# Reading a nanobody interface with DinB

The target is the bacterial damage-inducible protein DinB.

Target sequence: MPSLAQLLLTELDQEMPGTRRTLERVPEGRDDWKPHEKSMPLGYLAGLVATMPGWIVSMIAEDQLDLAAPGRYQTRAFGTSAELVRAFDQAVRDARAAIQGASDERLVTTSWRLMMNDQVLSKQSRYEAVRVSALNHRYHHRAQLTIYLRLHEKPVPSLYGPSADEAYPGA

Starting nanobody, numbered sequentially along the chain: EVQLVESGGGLVQPGRSLTLSCAASGFSLSFDIVGWYRQAPGKQRELVAAIFGGNLIYADSVKGRFTISRDNAKNSIYLQMNSLRPEDTALYYCAAFVFEKGKLYWGQGTQVTVSS

A model of the two together, with the target as the first chain:
Amino acid sequence: MPSLAQLLLTELDQEMPGTRRTLERVPEGRDDWKPHEKSMPLGYLAGLVATMPGWIVSMIAEDQLDLAAPGRYQTRAFGTSAELVRAFDQAVRDARAAIQGASDERLVTTSWRLMMNDQVLSKQSRYEAVRVSALNHRYHHRAQLTIYLRLHEKPVPSLYGPSADEAYPGA
Amino acid sequence: EVQLVESGGGLVQPGRSLTLSCAASGFSLSFDIVGWYRQAPGKQRELVAAIFGGNLIYADSVKGRFTISRDNAKNSIYLQMNSLRPEDTALYYCAAFVFEKGKLYWGQGTQVTVSS
Repeated sequence: MPSLAQLLLTELDQEMPGTRRTLERVPEGRDDWKPHEKSMPLGYLAGLVATMPGWIVSMIAEDQLDLAAPGRYQTRAFGTSAELVRAFDQAVRDARAAIQGASDERLVTTSWRLMMNDQVLSKQSRYEAVRVSALNHRYHHRAQLTIYLRLHEKPVPSLYGPSADEAYPGA
Repeated sequence: EVQLVESGGGLVQPGRSLTLSCAASGFSLSFDIVGWYRQAPGKQRELVAAIFGGNLIYADSVKGRFTISRDNAKNSIYLQMNSLRPEDTALYYCAAFVFEKGKLYWGQGTQVTVSS
């Protein structure tokens, strides 16, 4: 039976190349653009996709993350696709290292807390935090980012089948 | 710019009700963490209630008496406070963690005083 860590590592190997290709295609100079007043700006959305895997380190190796602690959660646009990809590659390496060190017992039987100003907002098993709040959440935002690519006439990568621009598998 | 403006505080007798309102501008409530904190004299600021995604979070001391809600169309957050007690006396702050800004914002506060 594969461990939960093994299953998560397999998922990273399957999913991160397509995310990387998506980030490579983010246009420069458009960080403030958004398709609607209530939508995320392109730069913020791309930065979120690039850096979200880094939350996995906290979810596995730390007990909590406090959103009110400015150095713990920073919104930023990276300015260029090269910078986005560098941040993404580092976040993925850090996430991989944290997952490799995690036992099934730690993932399932211990908890991680999301905090705001010293108050608990949510408490999840570490596995549930990684599964829902990091991975599922990032795929959701990656999907949003591919729409932004289309609206900027950038090629959309093949992720789970062909796109209008790319045959499957996305090589 | 992000702004939070509270209203509805005042002096009330124990057992009565009060509704606090918070008008938000400069961001959309739909995706952010919003809530109410309070600070009694000589005490640290504490969470009263929050909305995080589909979850409503309440401090144990107010469960069953207070209800947080939001109206996304009016970009407003409300705190319905029923069965008020003298220990609910505090300065009440509207708060929002705005993901797009990566920052926690506070209103100016509205005073609630529960006294006979």

Every structure and binding outcome here is a computed prediction, not a measurement.

## CDR2 and the base of CDR3

Problem: The first candidate carries N55K in CDR2, where Asn55 has no lasting contact with DinB. Is it an upgrade over the starting design?

Solution: Yes, it's a predicted upgrade. Lys55 hydrogen-bonds to the backbone of the target's Leu121, probably because the longer side chain can reach it. This candidate becomes the parent, the best design so far, on which the next is built.

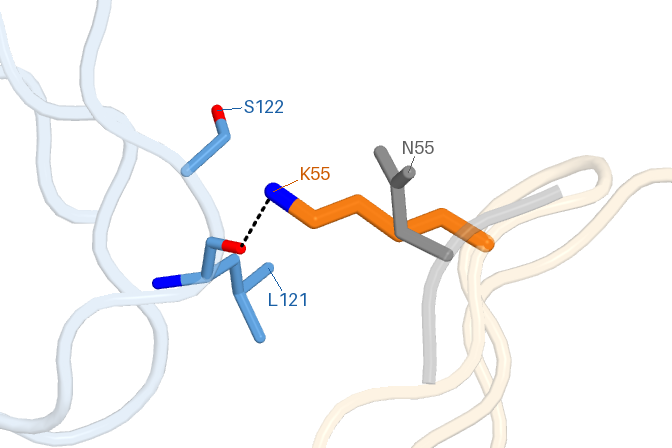
N55K beside target Leu121 and Ser122, with the old side chain gray, the new one orange and target residues blue. Dashes in these pictures mark polar contacts in a single prediction; the description keeps to bonds found in a majority of the models.

Problem: In CDR3, Phe97 rests against the target's Leu67 and Tyr73, and Leu104 against its Ala68, Met116 and Asn117. Would F97M with L104H tighten or loosen the grip?

Solution: Loosen it greatly, by prediction, so the parent stays. No reliable bound structure emerges. Poorer hydrophobic packing is plausible, but neither replacement can be blamed alone.

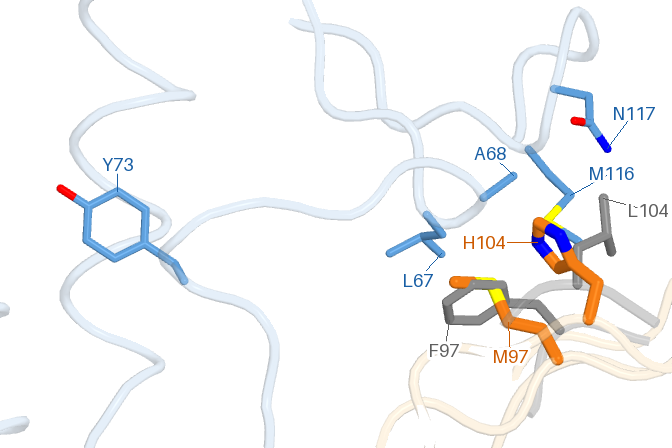
F97M and L104H with target Leu67, Ala68, Tyr73, Met116 and Asn117.

Problem: F97N alone puts a small amide where the ring meets the target's Leu67 and Tyr73. Does the nanobody bind more or less avidly?

Solution: Far less avidly, the prediction says, and the replacement is dropped. The complex cannot be modelled with confidence. Asparagine is probably too small and polar for this hydrophobic patch.

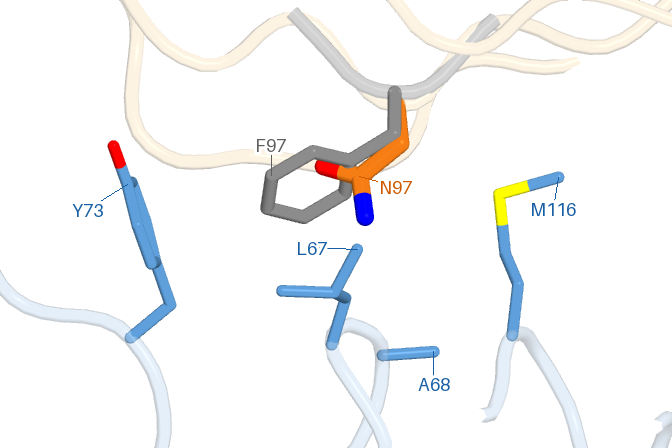
F97N laid onto the parent's pose, with target Leu67, Ala68, Tyr73 and Met116.

## CDR1 and CDR2

Problem: Phe31 in CDR1 only grazes the target's Lys38. How would you describe the impact of F31E on binding?

Solution: Positive, as modelled, and this is the new parent. Glu31 makes no stable contact here, but in CDR3, Phe97 gains the target's Met116, while Phe99 gains packing against its Leu67 and a backbone hydrogen bond to its Tyr73. An acid may suit an edge near lysine better than a ring does, though no salt bridge appears.

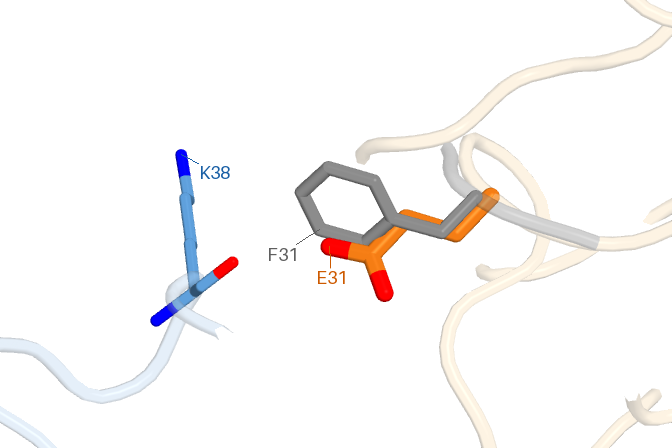
F31E with target Lys38.

Problem: Ile57 in CDR2 lies against the target's Leu121. Is I57V, one carbon shorter, an upgrade over the parent?

Solution: No, it's a sideways move in predicted binding, and Ile57 stays. Valine only brushes the target's Val120 and Leu121, which suggests that close packing here contributes little.

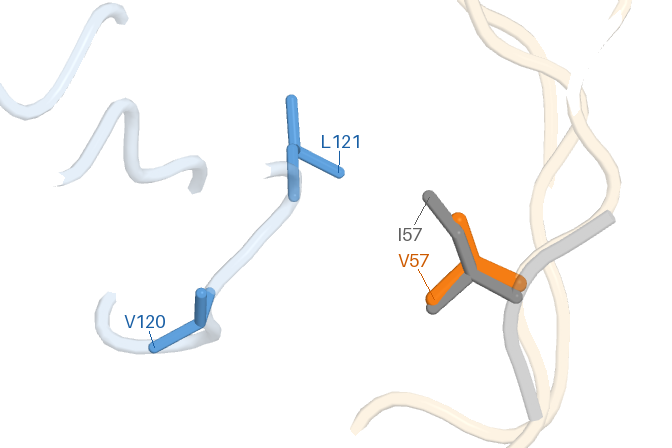
I57V with target Val120 and Leu121.

Problem: Phe52 in CDR2 sits on the target's strand residues Leu114 and Leu121. Would F52L tighten or loosen the grip?

Solution: Tighten it, in the model, so the parent takes F52L. Leu52 makes only light contact with the target's Leu114, Leu121 and Ser122. However, framework Tyr37 now packs against the target's Gln119, and framework Leu47 forms a backbone hydrogen bond to it. The smaller side chain may let the framework settle closer.

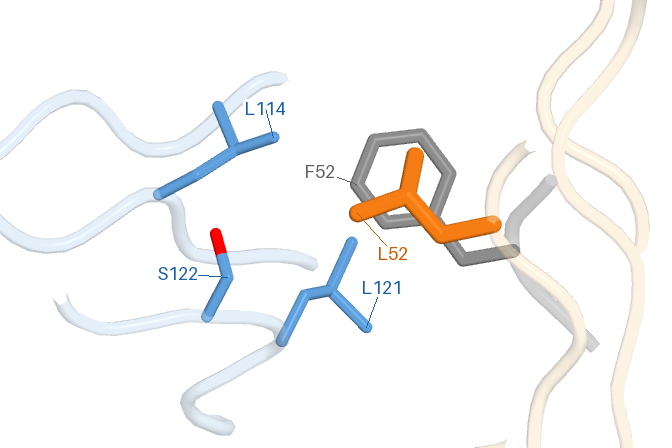
F52L with target Leu114, Leu121 and Ser122.

## The middle of CDR3

Problem: Phe99 presses on the target's Leu67 and Tyr73, while Lys101 skims its Thr75. After F99I and K101N, does the nanobody bind more or less avidly?

Solution: Much less avidly, by prediction, and neither is kept. No dependable binding arrangement is found. Losing the ring is the likelier cause, given its closer contacts, but the pair leaves that unproven.

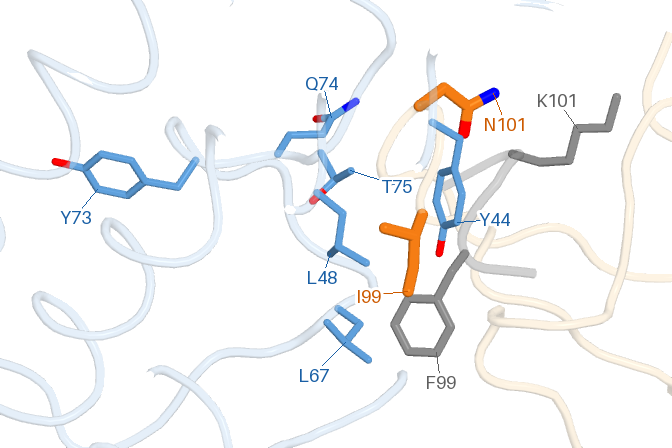
F99I and K101N with target residues including Tyr44, Leu67, Tyr73 and Thr75.

Problem: Gly102 lies at the fringe of the target's Tyr73 and Thr75. How would you describe the impact of G102L?

Solution: Strongly negative, as computed, so glycine stays. The model cannot place the nanobody reliably. Leucine may be too bulky for this space or may distort the loop.

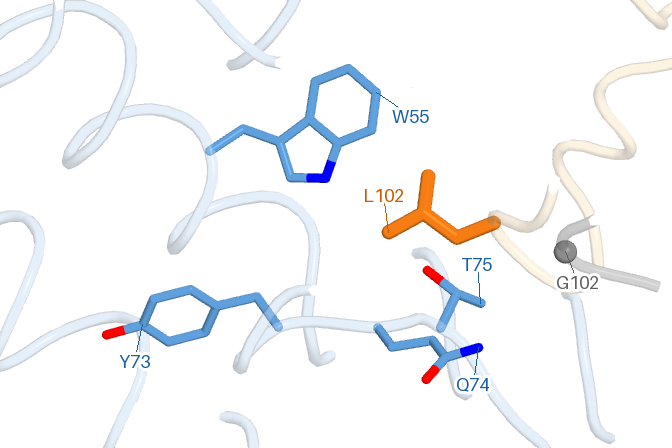
G102L with target Trp55, Tyr73, Gln74 and Thr75.

Problem: Glu100 lies along the target's Pro41 and Tyr44. Is the hydrophobic replacement E100L an upgrade?

Solution: No, it's a predicted downgrade, and the parent stands. Leu100 keeps Tyr44 but misses Pro41. The binder's Phe99 trades the target's Leu67 for Tyr44, Phe97 loses the target's Met116, and Leu47 loses its hydrogen bond to the target's Gln119. A shorter, branched side chain seems to fit less well and shift the wider interface.

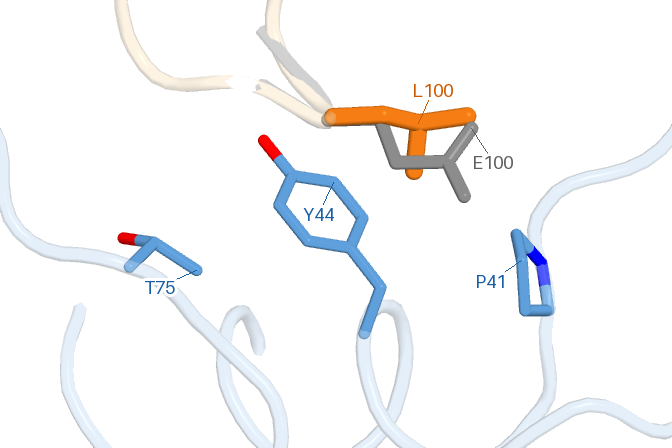
E100L with target Pro41, Tyr44 and Thr75.

Problem: E100D keeps the charge but shortens the side chain that meets the target's Pro41 and Tyr44. Would it tighten or loosen the grip?

Solution: Loosen it sharply, the model indicates, so it is set aside. Asp100 also holds only Tyr44, with the same shifts elsewhere as leucine. Reach appears to matter more than keeping the charge, and aspartate may fare worse than leucine because it offers less nonpolar surface.

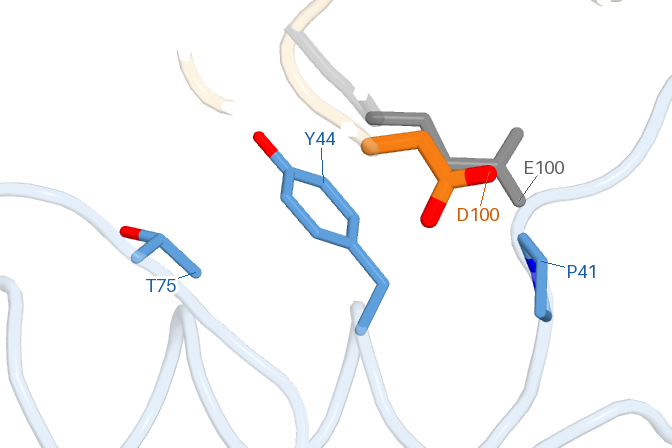
E100D with target Pro41, Tyr44 and Thr75.

Problem: This candidate pairs E100M, facing the target's Pro41 and Tyr44, with S28I in CDR1, where Ser28 has no regular target partner. Does it bind more or less avidly?

Solution: More avidly, by prediction, and both replacements enter the parent. Met100 keeps both target contacts, while Ile28 finds no steady one. Methionine plausibly supplies glutamate's reach without a charge against this largely nonpolar surface, though its effect cannot be separated from that of S28I.

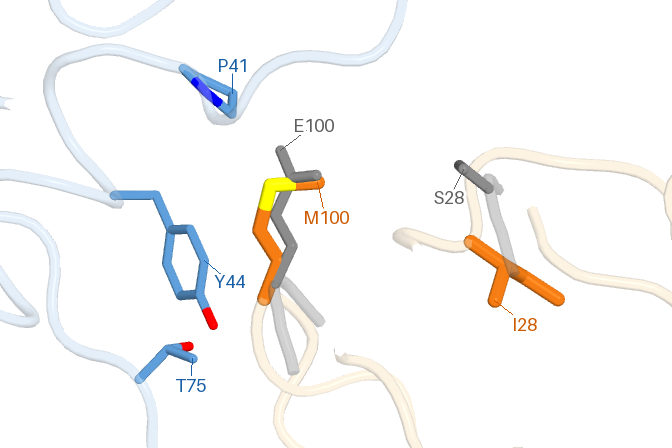
E100M and S28I, with target Pro41, Tyr44 and Thr75.

## Across CDR1 and CDR3

Problem: Ile33 in CDR1 nestles against the target's Met116 and Leu121, and Met100 against its Pro41 and Tyr44. What is the impact of I33Y with M100D?

Solution: Very negative for predicted binding, and both are discarded. There is no trustworthy complex to inspect. Aspartate at 100 already does badly alone, so this says little about tyrosine at 33.

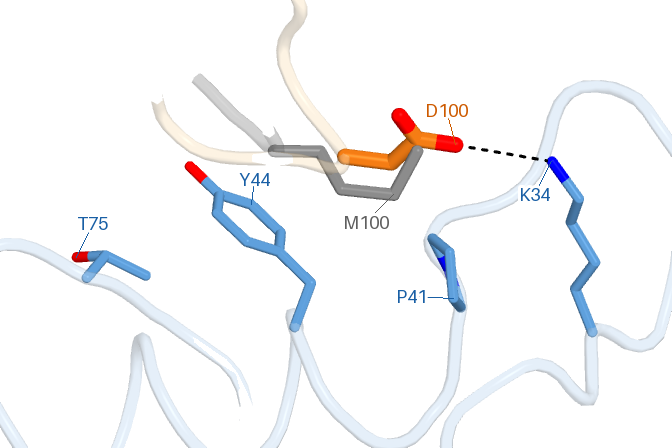
M100D with target Lys34, Pro41, Tyr44 and Thr75.

Problem: G102S adds a small hydroxyl side chain where glycine lightly meets the target's Tyr73 and Thr75. Is it an upgrade?

Solution: No, it's a sideways move in the model, and the parent keeps Gly102. Serine packs against the target's Tyr73 and Gln74 and hydrogen-bonds to both the backbone and side chain of Thr75. A small residue apparently fits where leucine does not, but the contacts don't explain the lack of gain.

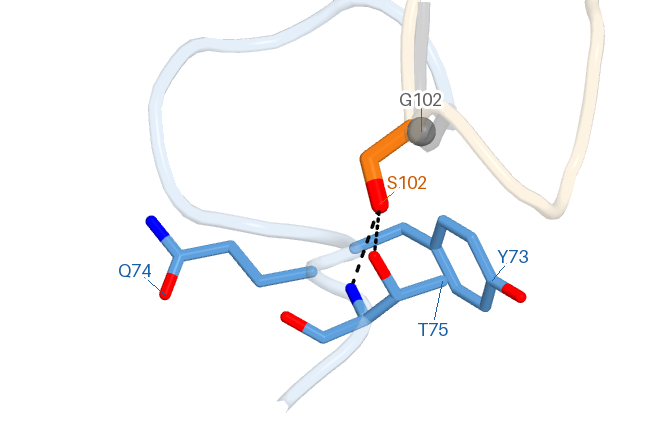
G102S with target Tyr73, Gln74 and Thr75.

Problem: I33V trims the side chain touching the target's Met116 and Leu121, while F97W enlarges the ring touching its Leu67, Tyr73 and Met116. Would the pair tighten or loosen the grip?

Solution: Loosen it, as computed, leaving the parent unchanged. Val33 keeps only Met116. Trp97 packs against Leu67 and hydrogen-bonds to its backbone but gives up Tyr73 and Met116. The binder also loses Tyr37's packing and Leu47's hydrogen bond with the target's Gln119, and Phe99's contact with its Leu67. Either size change could upset the fit.

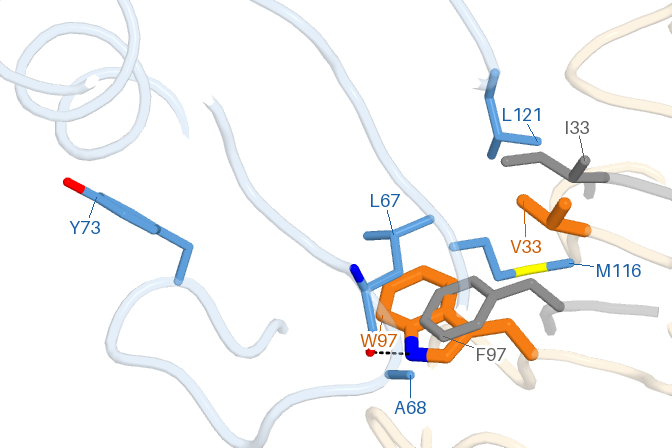
I33V and F97W with target Leu67, Ala68, Tyr73, Met116 and Leu121.

Problem: I33P puts proline in place of the isoleucine that contacts the target's Met116 and Leu121. Does the nanobody bind more or less avidly?

Solution: Far less avidly, the model suggests, so Ile33 remains. No convincing bound arrangement results. Proline restricts the backbone and lacks an amide hydrogen, so it may disturb the local fold as well as the packing.

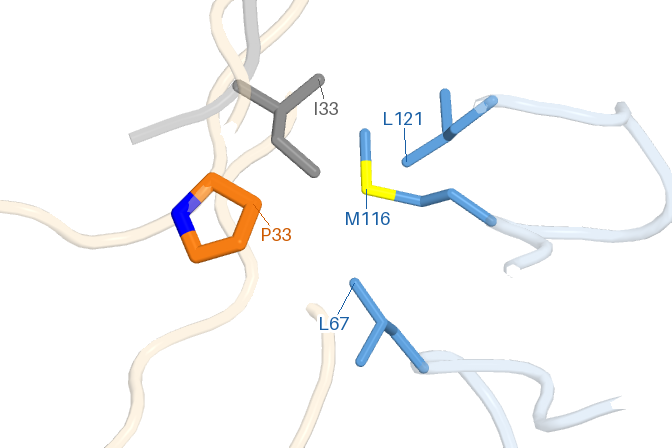
I33P with target Leu67, Met116 and Leu121.

Problem: Leu29 in CDR1 leans on the target's Met40. How would you describe the impact of L29F?

Solution: Negative, by prediction, and leucine is retained. Phe29 touches the target's Pro41 and Tyr44 as well as Met40, so the contacts alone don't explain the decline. The ring may intrude on the surface used by the binder's Met100.

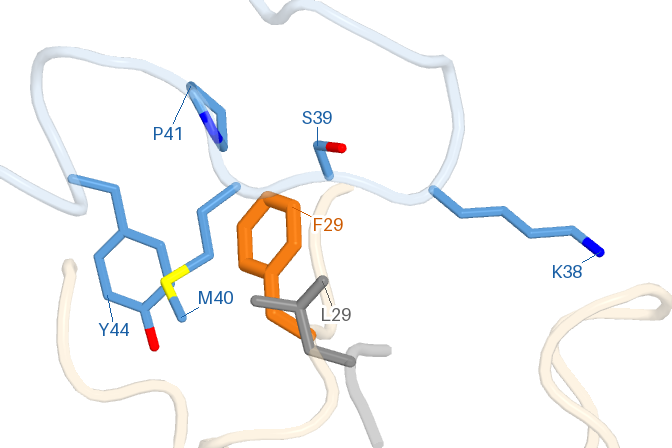
L29F with target Lys38, Ser39, Met40, Pro41 and Tyr44.

## The whole interface

The best design carries S28I, F31E, F52L, N55K and E100M. Its predicted binding is far better than the starting design's, and its interface is modelled with confidence.

Final sequence: EVQLVESGGGLVQPGRSLTLSCAASGFILSEDIVGWYRQAPGKQRELVAAILGGKLIYADSVKGRFTISRDNAKNSIYLQMNSLRPEDTALYYCAAFVFMKGKLYWGQGTQVTVSS

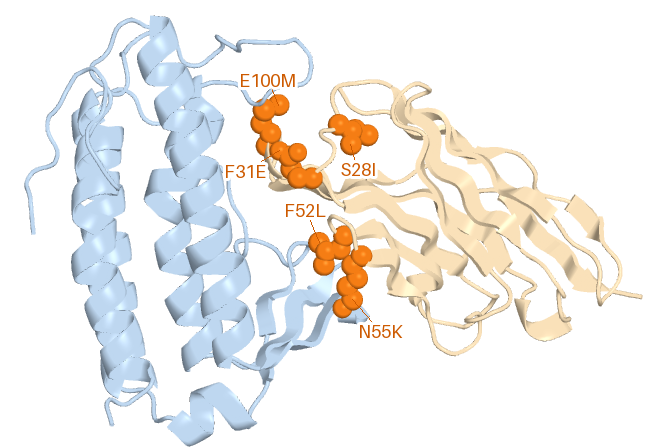
The final complex, with DinB pale blue, the nanobody pale orange and side chains that differ from the start as orange spheres.

The predictions favor a hydrophobic center on the binder. Phe97 and Phe99 cover DinB's Leu67 and Tyr73, while Ile33, Phe97 and Leu104 gather around its Met116. Every candidate altering these positions fares worse, although only 33 and 97 are tested singly. The framework takes part too, with Tyr37, Leu47 and Trp106 engaging the target's stretch from Met116 to Gln119.

Around that center, the models prefer a long, flexible side chain at 100, such as methionine, that spans DinB's Pro41 and Tyr44. They favor leucine over phenylalanine at 29 and 52, glutamate at 31, which rests against the target's Met40 in the final complex, and lysine at 55. Position 57 accepts isoleucine or valine, and 102 accepts glycine or serine.

The predictions argue against asparagine at 97, proline at 33, aspartate or leucine at 100, and bulk at 102. Extra local contacts do not guarantee better predicted binding, so judge each replacement by how the whole interface settles around it.